# Nanobody design against a Rhodococcus SnoaL-like domain protein

A tryptophan on one of its helices is the most distinctive residue of this site on the SnoaL-like domain protein from Rhodococcus. The surrounding surface combines methionines, a phenylalanine and small alanines and glycines with several charged side chains. Every structure and every change in binding described here comes from computation, and none has been measured.

Target sequence: MSAEQNIEITKKGYAAFSAGDAEAAMEALADDIEWIIPGDSAVSGSYHGKAEVGGLWMKMAEKALATSPQHFLGDDERVVVLTHVTAGGEGWDSADVMTFRDGKVVKIQTAGDTAKFEKVFGSR

Starting nanobody: QVQLQESGGGLVQAGGSLRLSCAASGSYFFLYRFDWDRQAPGKQRELVATILPDGDTNYADSVKGRFTISRDNAKNTVYLQMNSLKPEDTAVYYCNAKDVLYGRGKKDYWGQGTQVTVSS

Predicted complex (target, then binder):
């Protein structure tokens, strides 16, 4: 898939997530998705497969997490999304590094503010 | 899009038991929280039980200890086991689904309901 195709898939995923459409947001993910959240917060760790990612999204929704993507940068393997995030009355800038296989996201590495993660979601 | 169909209602004597089922169609059953609500004649609809995607449950005080909600992700089905039934449990019981990102402007999904009648 081209960089432009991967970016378009990613934009649709973020738009669906922001609209509260979990099924549409899941369309971008591979069945074997791995999502890694850094730090030691209650949401930090590795999430494997769509069901575990859905559980992560439930925790995010509990804190009213919203994303505002600013830039989408990518090639035929990865897309990096630079985004502003608000949750639990806090705000921070974040990056999600997405790895693609055949037009599906197989890995997301979040790079964000781990102190904010702990403040909003609590310690592990 | 999820479509819901309830079953298992009927007439039962006080003290008896019933199990309601809610069959869900469509993909992504695992993304939904499910509620059982009930509505008695002339009353407002009330939340009875909730089950989250991770399996966590919550119950109305009026049914705690008597009702158990469960889900079977392999069969795309939600259950309500109702024990020690009382005449005041008589109502139409509805299954409701909200996805994990349910918010303002996003609709939930309802079944058509199943009647439960508890005789004295």
């Amino acid at each position: 898939m081209s960089a432009e195709q991967n970016i378009e898939i990613t934009k649709k995923g973020y738009a669906a997530f922001s609209a509260g459409d979990a099924e549409a947001a899941m369309e971008a993910l591979a069945d074997d998705i791995e999502w890694i959240i850094p730090g030691d917060s209650a949401v930090s760790g590795s999430y494997h497969g769509k069901a575990e990612v859905g559980g992560l999204w439930m925790k995010m929704a509990e804190k009213a997490l919203a994303t505002s993507p600013q830039h989408f940068l990518g090639d035929d393997e990865r897309v990096v999304v630079l985004t502003h995030v608000t949750a639990g009355g806090e705000g921070w800038d974040s990056a999600d590094v997405m790895t693609f296989r055949d037009g599906k996201v197989v890995k997301i590495q979040t790079a964000g503010d781990t102190a904010k993660f702990e403040k909003v979601f609590g310690s592990r | 899009q999820v479509q819901l169909q309830e079953s298992g209602g009927g007439l039962v004597q006080a003290g008896g038991s019933l199990r309601l089922s809610c069959a869900a169609s469509g993909s992504y059953f695992f993304l939904y929280r499910f509620d059982w609500d009930r509505q008695a004649p002339g009353k407002q609809r009330e939340l009875v039980a909730t089950i989250l995607p991770d399996g966590d449950t919550n119950y109305a005080d009026s049914v705690k200890g008597r009702f158990t909600i469960s889900r079977d992700n392999a069969k795309n089905t939600v259950y309500l086991q109702m024990n020690s039934l009382k005449p005041e449990d008589t109502a139409v019981y509805y299954c409701n689904a909200k996805d994990v990102l349910y918010g303002r402007g996003k609709k939930d999904y309802w079944g058509q309901g199943t009647q439960v009648t508890v005789s004295s």

Numbering runs sequentially along each chain and follows no antibody scheme. At the start, the binder's CDR1 lies along target Ala22 to Glu27 and reaches Lys50 and Ala51, CDR2 meets Met58, and CDR3 covers Trp57 and its neighbors. Each step mutates the baseline, the best design so far, and is compared with it.

## Arg104Leu

Binder Arg104, in CDR3, makes no consistent contact with the target. Replacing it with leucine is predicted to stabilize the complex greatly. Leu104 settles against target Phe17, Ala61 and Ala64, a nonpolar patch that probably suits a compact hydrocarbon better than a long, charged side chain. This variant becomes the baseline.

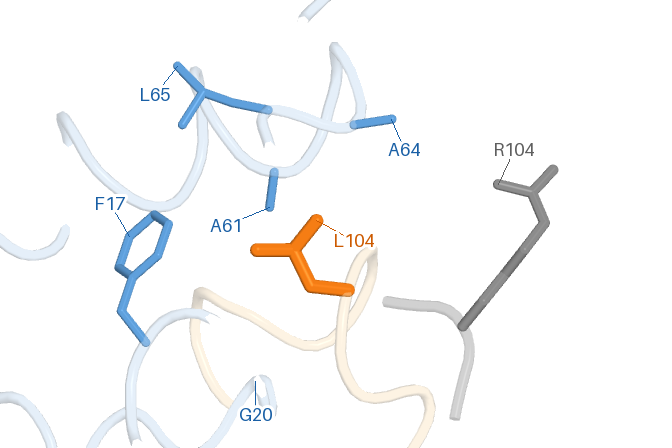
Arg104Leu near target Phe17, Ala61 and Ala64, with the old binder laid onto the new pose, the old side chain gray, the new one orange and target residues blue. In every panel, a dashed line is a polar contact in that particular model; the text counts only contacts that most of the models share.

## Val100Ile

Binder Val100, also in CDR3, rests on target Gly54, Trp57 and Met58. Isoleucine here is predicted to destabilize the complex. It keeps Gly54 and Met58 and reaches Ala22, but loses Trp57, suggesting that in this setting the extra carbon is accommodated at the expense of packing against the ring. Valine stays.

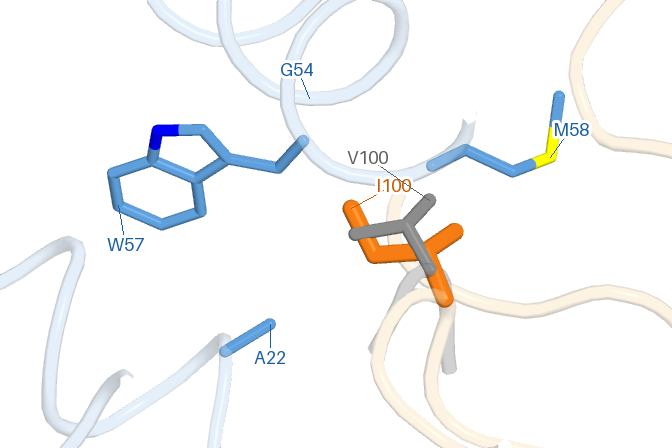
Val100Ile with target Ala22, Gly54, Trp57 and Met58.

## Arg33Thr + Asp56Asn + Gly103Tyr

Binder Arg33 in CDR1 and Asp56 in CDR2 have no lasting target contacts, while Gly103 in CDR3 just grazes target Ala61. Together, the mutations are predicted to stabilize the complex. Tyr103 lies against target Ala61 and Glu62, Thr33 brushes Met58, and Asn56 stays clear of the target. Binder Leu52 also gains contact with Met58.

The surface covered by the tyrosine ring is a plausible explanation, but no mutation is tested alone, so none can take the credit. All three enter the baseline.

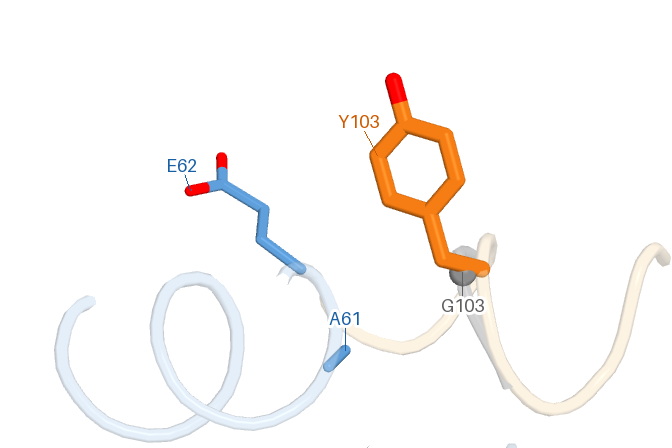
Gly103Tyr with target Ala61 and Glu62.

## Tyr28Asp

In CDR1, binder Tyr28 lies across target Glu23 and Met26 and hydrogen-bonds to Glu27. The prediction for aspartate is a strongly destabilized complex. Asp28 gives up those interactions and puts a negative charge near Glu23. Binder Phe30 picks up Met26, but Tyr32 loses its hydrogen bond to Glu23 and Asp99 its packing against Ala22. Charge repulsion probably compounds the loss of the ring, and Tyr28 is retained.

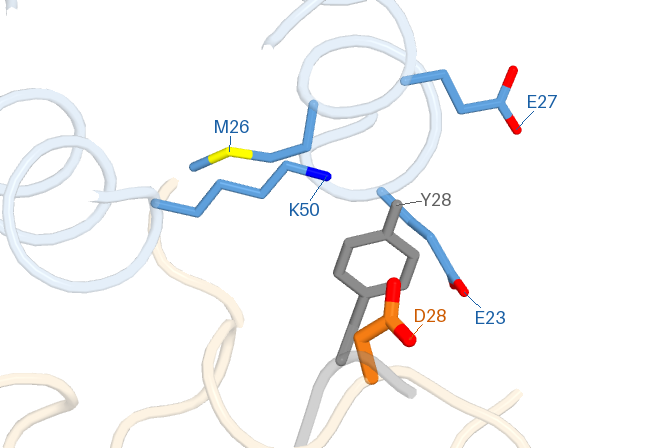
Tyr28Asp with target Glu23, Met26, Glu27 and Lys50.

## Gly105Thr

Binder Gly105 in CDR3 only skims target Ala19 and Gly20. Threonine is predicted to destabilize the complex. It sits against Gly20, but binder Leu104 loses target Phe17, and Asp99 loses its hydrogen bond to the Ala22 backbone, although it also escapes the like charge of Asp21. A branched residue may distort a loop shape that glycine permits. The baseline keeps glycine.

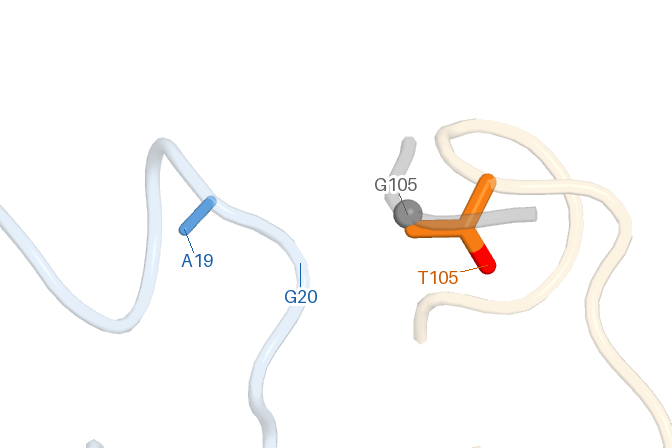
Gly105Thr with target Ala19 and Gly20.

## Leu31Met + Leu101Asn + Gly105Gln

Binder Leu31 in CDR1 contacts target Ala22, Glu23 and Met26. In CDR3, Leu101 nestles among target Phe17, Gly20, Ala22 and Trp57, and Gly105 lightly touches Ala19 and Gly20. This combination is predicted to destabilize the complex severely and is dropped. The variant has no reliable placement, so its contacts cannot be read. A polar asparagine between aromatic residues is a reasonable suspect, but the other mutations may contribute.

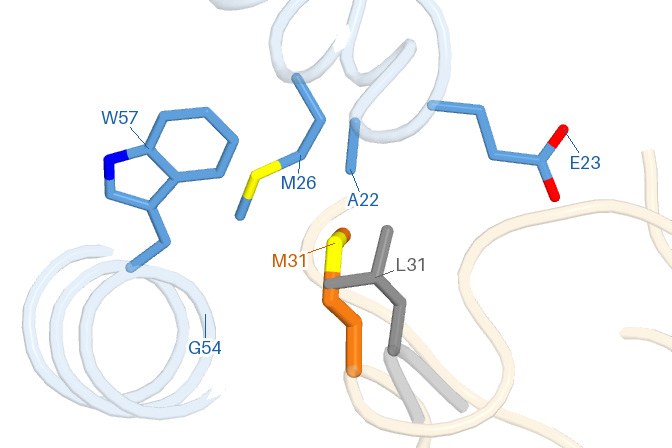
Leu31Met with target Ala22, Glu23, Met26, Gly54 and Trp57.

## Phe30Leu

The ring of binder Phe30 in CDR1 leans on target Lys50 and Ala51. Although leucine is also hydrophobic, it is predicted to destabilize the complex markedly. Leu30 keeps only a faint contact with Ala51, and binder Tyr28 loses its hydrogen bond to target Glu27. The ring's reach and flat face probably matter both for covering this helix and for positioning CDR1. Phe30 remains.

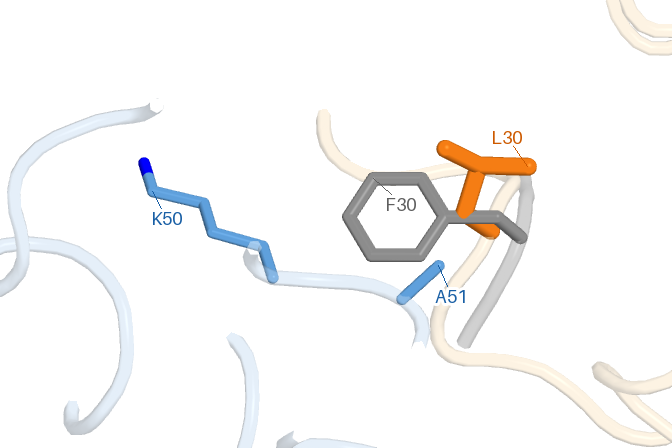
Phe30Leu with target Lys50 and Ala51.

## Leu101Ser

Binder Leu101 occupies the space between target Phe17, Gly20, Ala22 and Trp57. A large destabilization of the complex is predicted for serine. Ser101 hardly reaches Gly20, and the nanobody shifts, bringing CDR2 against target Gly54 and Gly55. Binder Tyr28 loses Met26, Leu52 loses Met58, and Tyr32 no longer hydrogen-bonds to Glu23. Such widespread change from one mutation suggests that the leucine anchors the whole pose, and it stays in the baseline.

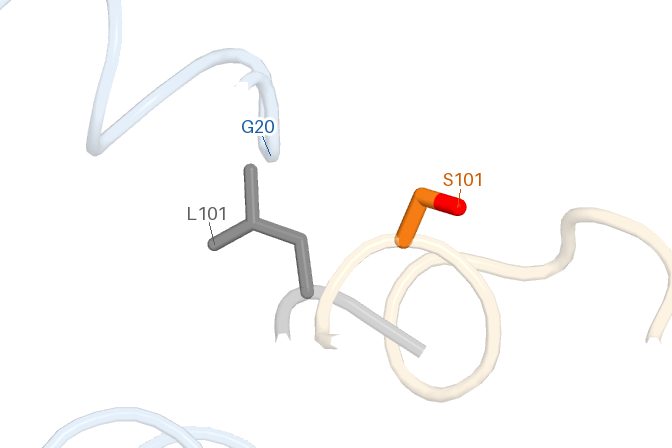
Leu101Ser near target Gly20, with the old binder laid onto the new pose.

## Leu104Asn

Binder Leu104 covers target Phe17, Ala61 and Ala64. Asparagine, similar in size but polar, is predicted to destabilize the complex. It forms a hydrogen bond to the Phe17 backbone, which apparently does not repay the lost nonpolar packing. This agrees with the earlier preference for leucine over arginine, and Leu104 is kept.

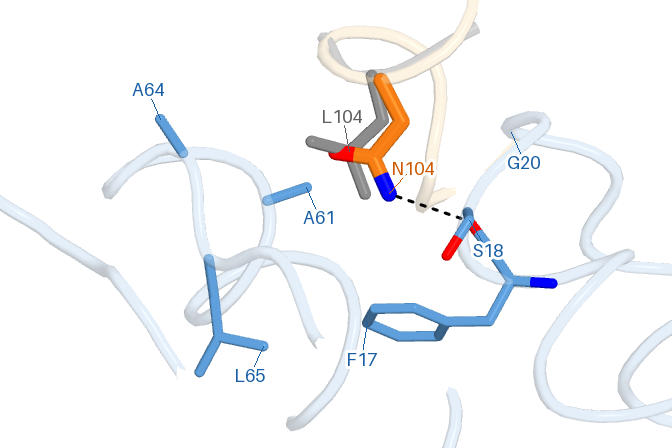
Leu104Asn with target Phe17, Ala61 and Ala64.

## Tyr28Lys + Thr33Val + Pro53Val

Binder Tyr28 contacts target Glu23 and Met26 and hydrogen-bonds to Glu27. Thr33 grazes target Met58, and Pro53 in CDR2 presses against it. The complex is predicted to be much less stable with these mutations, so the baseline stands.

Lys28 lies against Glu23 and hydrogen-bonds to it through the backbone, but loses Met26 and Glu27. Val33 still grazes Met58, Val53 leaves it for a glancing contact with Gly55, and binder Ser27 gains a hydrogen bond to Glu23. A complementary charge may be no substitute for the tyrosine ring, though losing the proline could matter too.

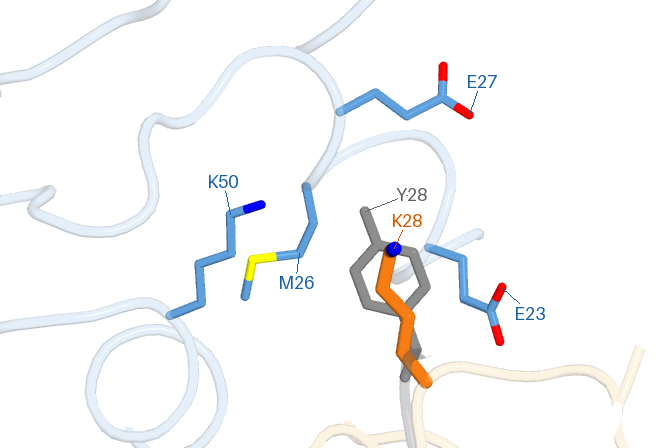
Tyr28Lys with target Glu23, Met26, Glu27 and Lys50.

## Tyr28Asn + Val100Met + Leu101Tyr

Binder Tyr28 spans target Glu23, Met26 and Glu27. Val100 and Leu101 flank target Trp57, the former also touching Gly54 and Met58, the latter Phe17, Gly20 and Ala22. Changing all three is predicted to destabilize the complex heavily, and the variant is set aside. No dependable binding geometry emerges. Crowding around Trp57 and removal of the CDR1 tyrosine are both possible causes, and this step cannot separate them.

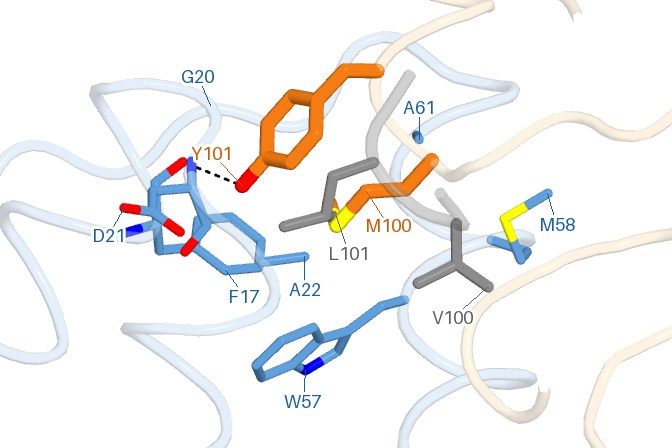
Leu101Tyr and Val100Met with target Phe17, Gly20, Ala22, Trp57 and Met58.

## Phe30Tyr + Val100Trp + Leu104Thr

Binder Phe30 meets target Lys50 and Ala51, Val100 meets Gly54, Trp57 and Met58, and Leu104 meets Phe17, Ala61 and Ala64. These mutations are predicted to leave the complex far less stable and are not carried forward. The nanobody's position is too uncertain to assign contacts. Tryptophan may be too bulky at 100 and threonine too small and polar at 104, while the effect of Tyr30 alone is unknown.

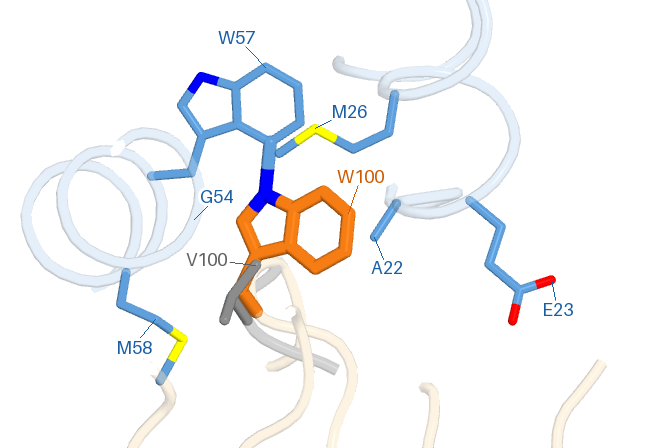
Val100Trp with target Ala22, Gly54, Trp57 and Met58.

## Val100Arg

Binder Val100 sits close against the target helix bearing Gly54, Trp57 and Met58. Arginine alone is predicted to destabilize the complex sharply, and the model cannot place the nanobody with confidence. A long, charged side chain probably finds neither room nor a charge partner in this nonpolar spot. The baseline is unchanged.

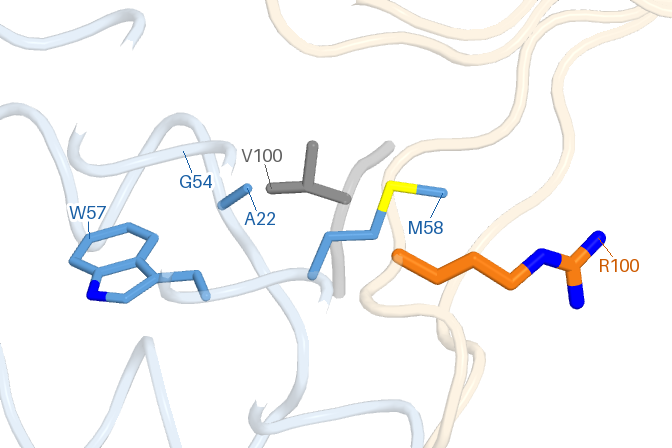
Val100Arg near target Ala22, Gly54, Trp57 and Met58, with the variant laid onto the earlier design's pose.

## Leu52Asp

Binder Leu52 in CDR2 rests against target Met58. With aspartate, the predicted stability of the complex is essentially unchanged. Asp52 keeps only a slight touch on Met58, so this contact seems dispensable, perhaps because binder Pro53 and Val100 also cover the methionine. With nothing gained, leucine stays.

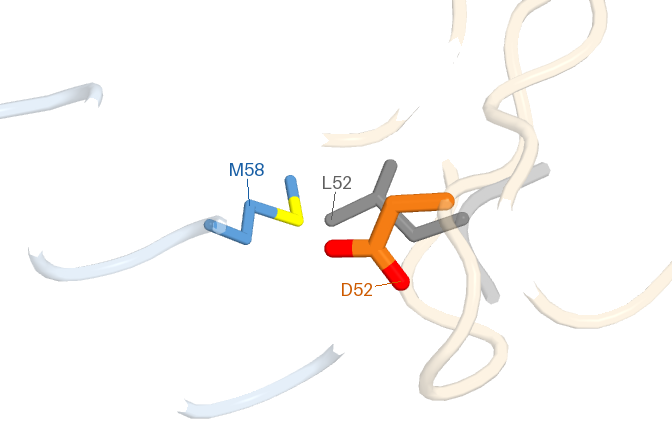
Leu52Asp with target Met58.

## Val100Ile

Binder Val100 contacts target Gly54, Trp57 and Met58, as it did when this mutation was first tried, but the baseline now includes Thr33, Asn56 and Tyr103. Here isoleucine is predicted to stabilize the complex, and it joins the baseline.

This time Ile100 keeps Trp57 along with Gly54 and Met58. Binder Tyr28 gains a hydrogen bond to target Lys50, and binder Asp54 reaches Met58. Tyr103 trades Glu62 for Ala64, while Leu104 leaves Ala61 and Ala64. The intervening mutations may let the loop seat a slightly larger residue, although the contacts do not show which is responsible.

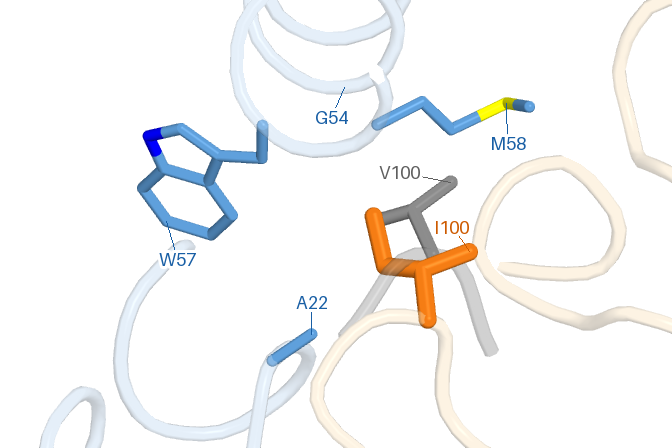
Val100Ile with target Ala22, Gly54, Trp57 and Met58.

## Leu104Ile

Binder Leu104 now lies against target Phe17 and Ser18. Its isomer isoleucine is predicted neither to stabilize nor to destabilize the complex appreciably. Ile104 keeps those contacts and adds Gly20, while binder Leu101 loses Trp57, changes that may offset each other. The baseline retains leucine.

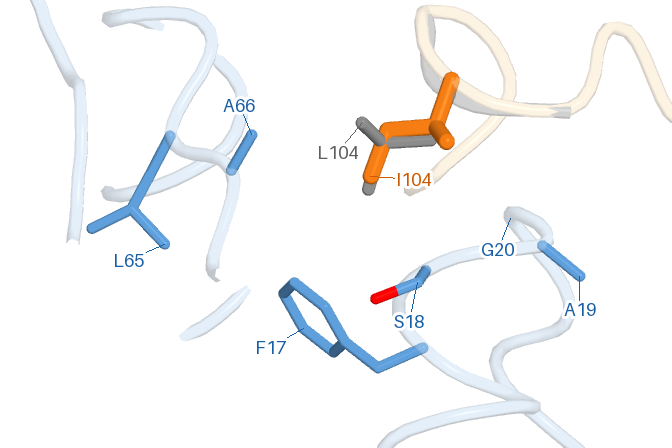
Leu104Ile with target Phe17, Ser18 and Gly20.

## The final design

The best design carries Arg33Thr + Asp56Asn + Val100Ile + Gly103Tyr + Arg104Leu. Its interface is modelled with confidence, and its complex is predicted to be much more stable than the starting one.

Final nanobody: QVQLQESGGGLVQAGGSLRLSCAASGSYFFLYTFDWDRQAPGKQRELVATILPDGNTNYADSVKGRFTISRDNAKNTVYLQMNSLKPEDTAVYYCNAKDILYYLGKKDYWGQGTQVTVSS

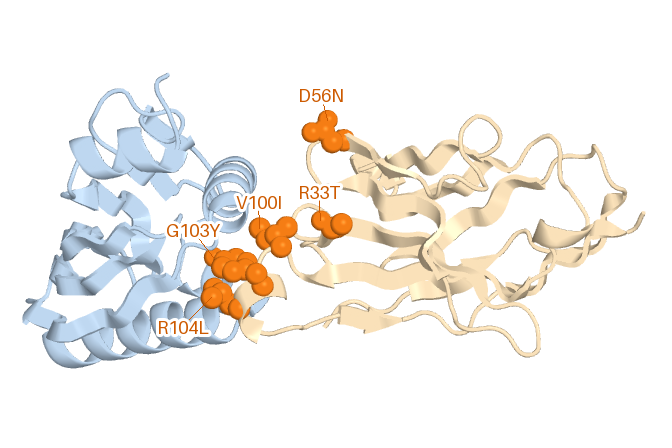
The whole final complex, with the target pale blue, the binder pale orange and side chains that differ from the start shown as orange spheres.

## What this target wants from a binder

The predictions favor medium-sized aliphatic side chains in CDR3 around target Trp57 and Phe17. Binder position 101 does best with leucine between those rings, and position 104 with leucine or isoleucine against Phe17. Position 100 suits valine or isoleucine over target Gly54, Trp57 and Met58, with the better choice depending on the rest of the binder. Tyr103 covers target Ala61, Ala64 and Leu65 and hydrogen-bonds to the Leu65 backbone, though its benefit is seen only in combination.

In CDR1, the predictions favor aromatic rings: binder Tyr28 across target Glu23, Met26 and Glu27, with hydrogen bonds to Glu27 and Lys50, and Phe30 against Lys50 and Ala51. Binder Leu31 and Tyr32 complete the contact around target Glu23, but neither is varied alone. In CDR2, position 52 tolerates aspartate as well as leucine.

The modelled results argue against an acidic residue at binder position 28, leucine in place of the ring at 30, arginine at 100, small or polar residues at 101, polar or charged ones at 104, and threonine for Gly105. Bulkier residues at 100 and 101 also look risky, though methionine, tryptophan and tyrosine appear there only alongside other mutations. Across these designs, the predictions favor preserving close nonpolar packing over trading it for a new hydrogen bond.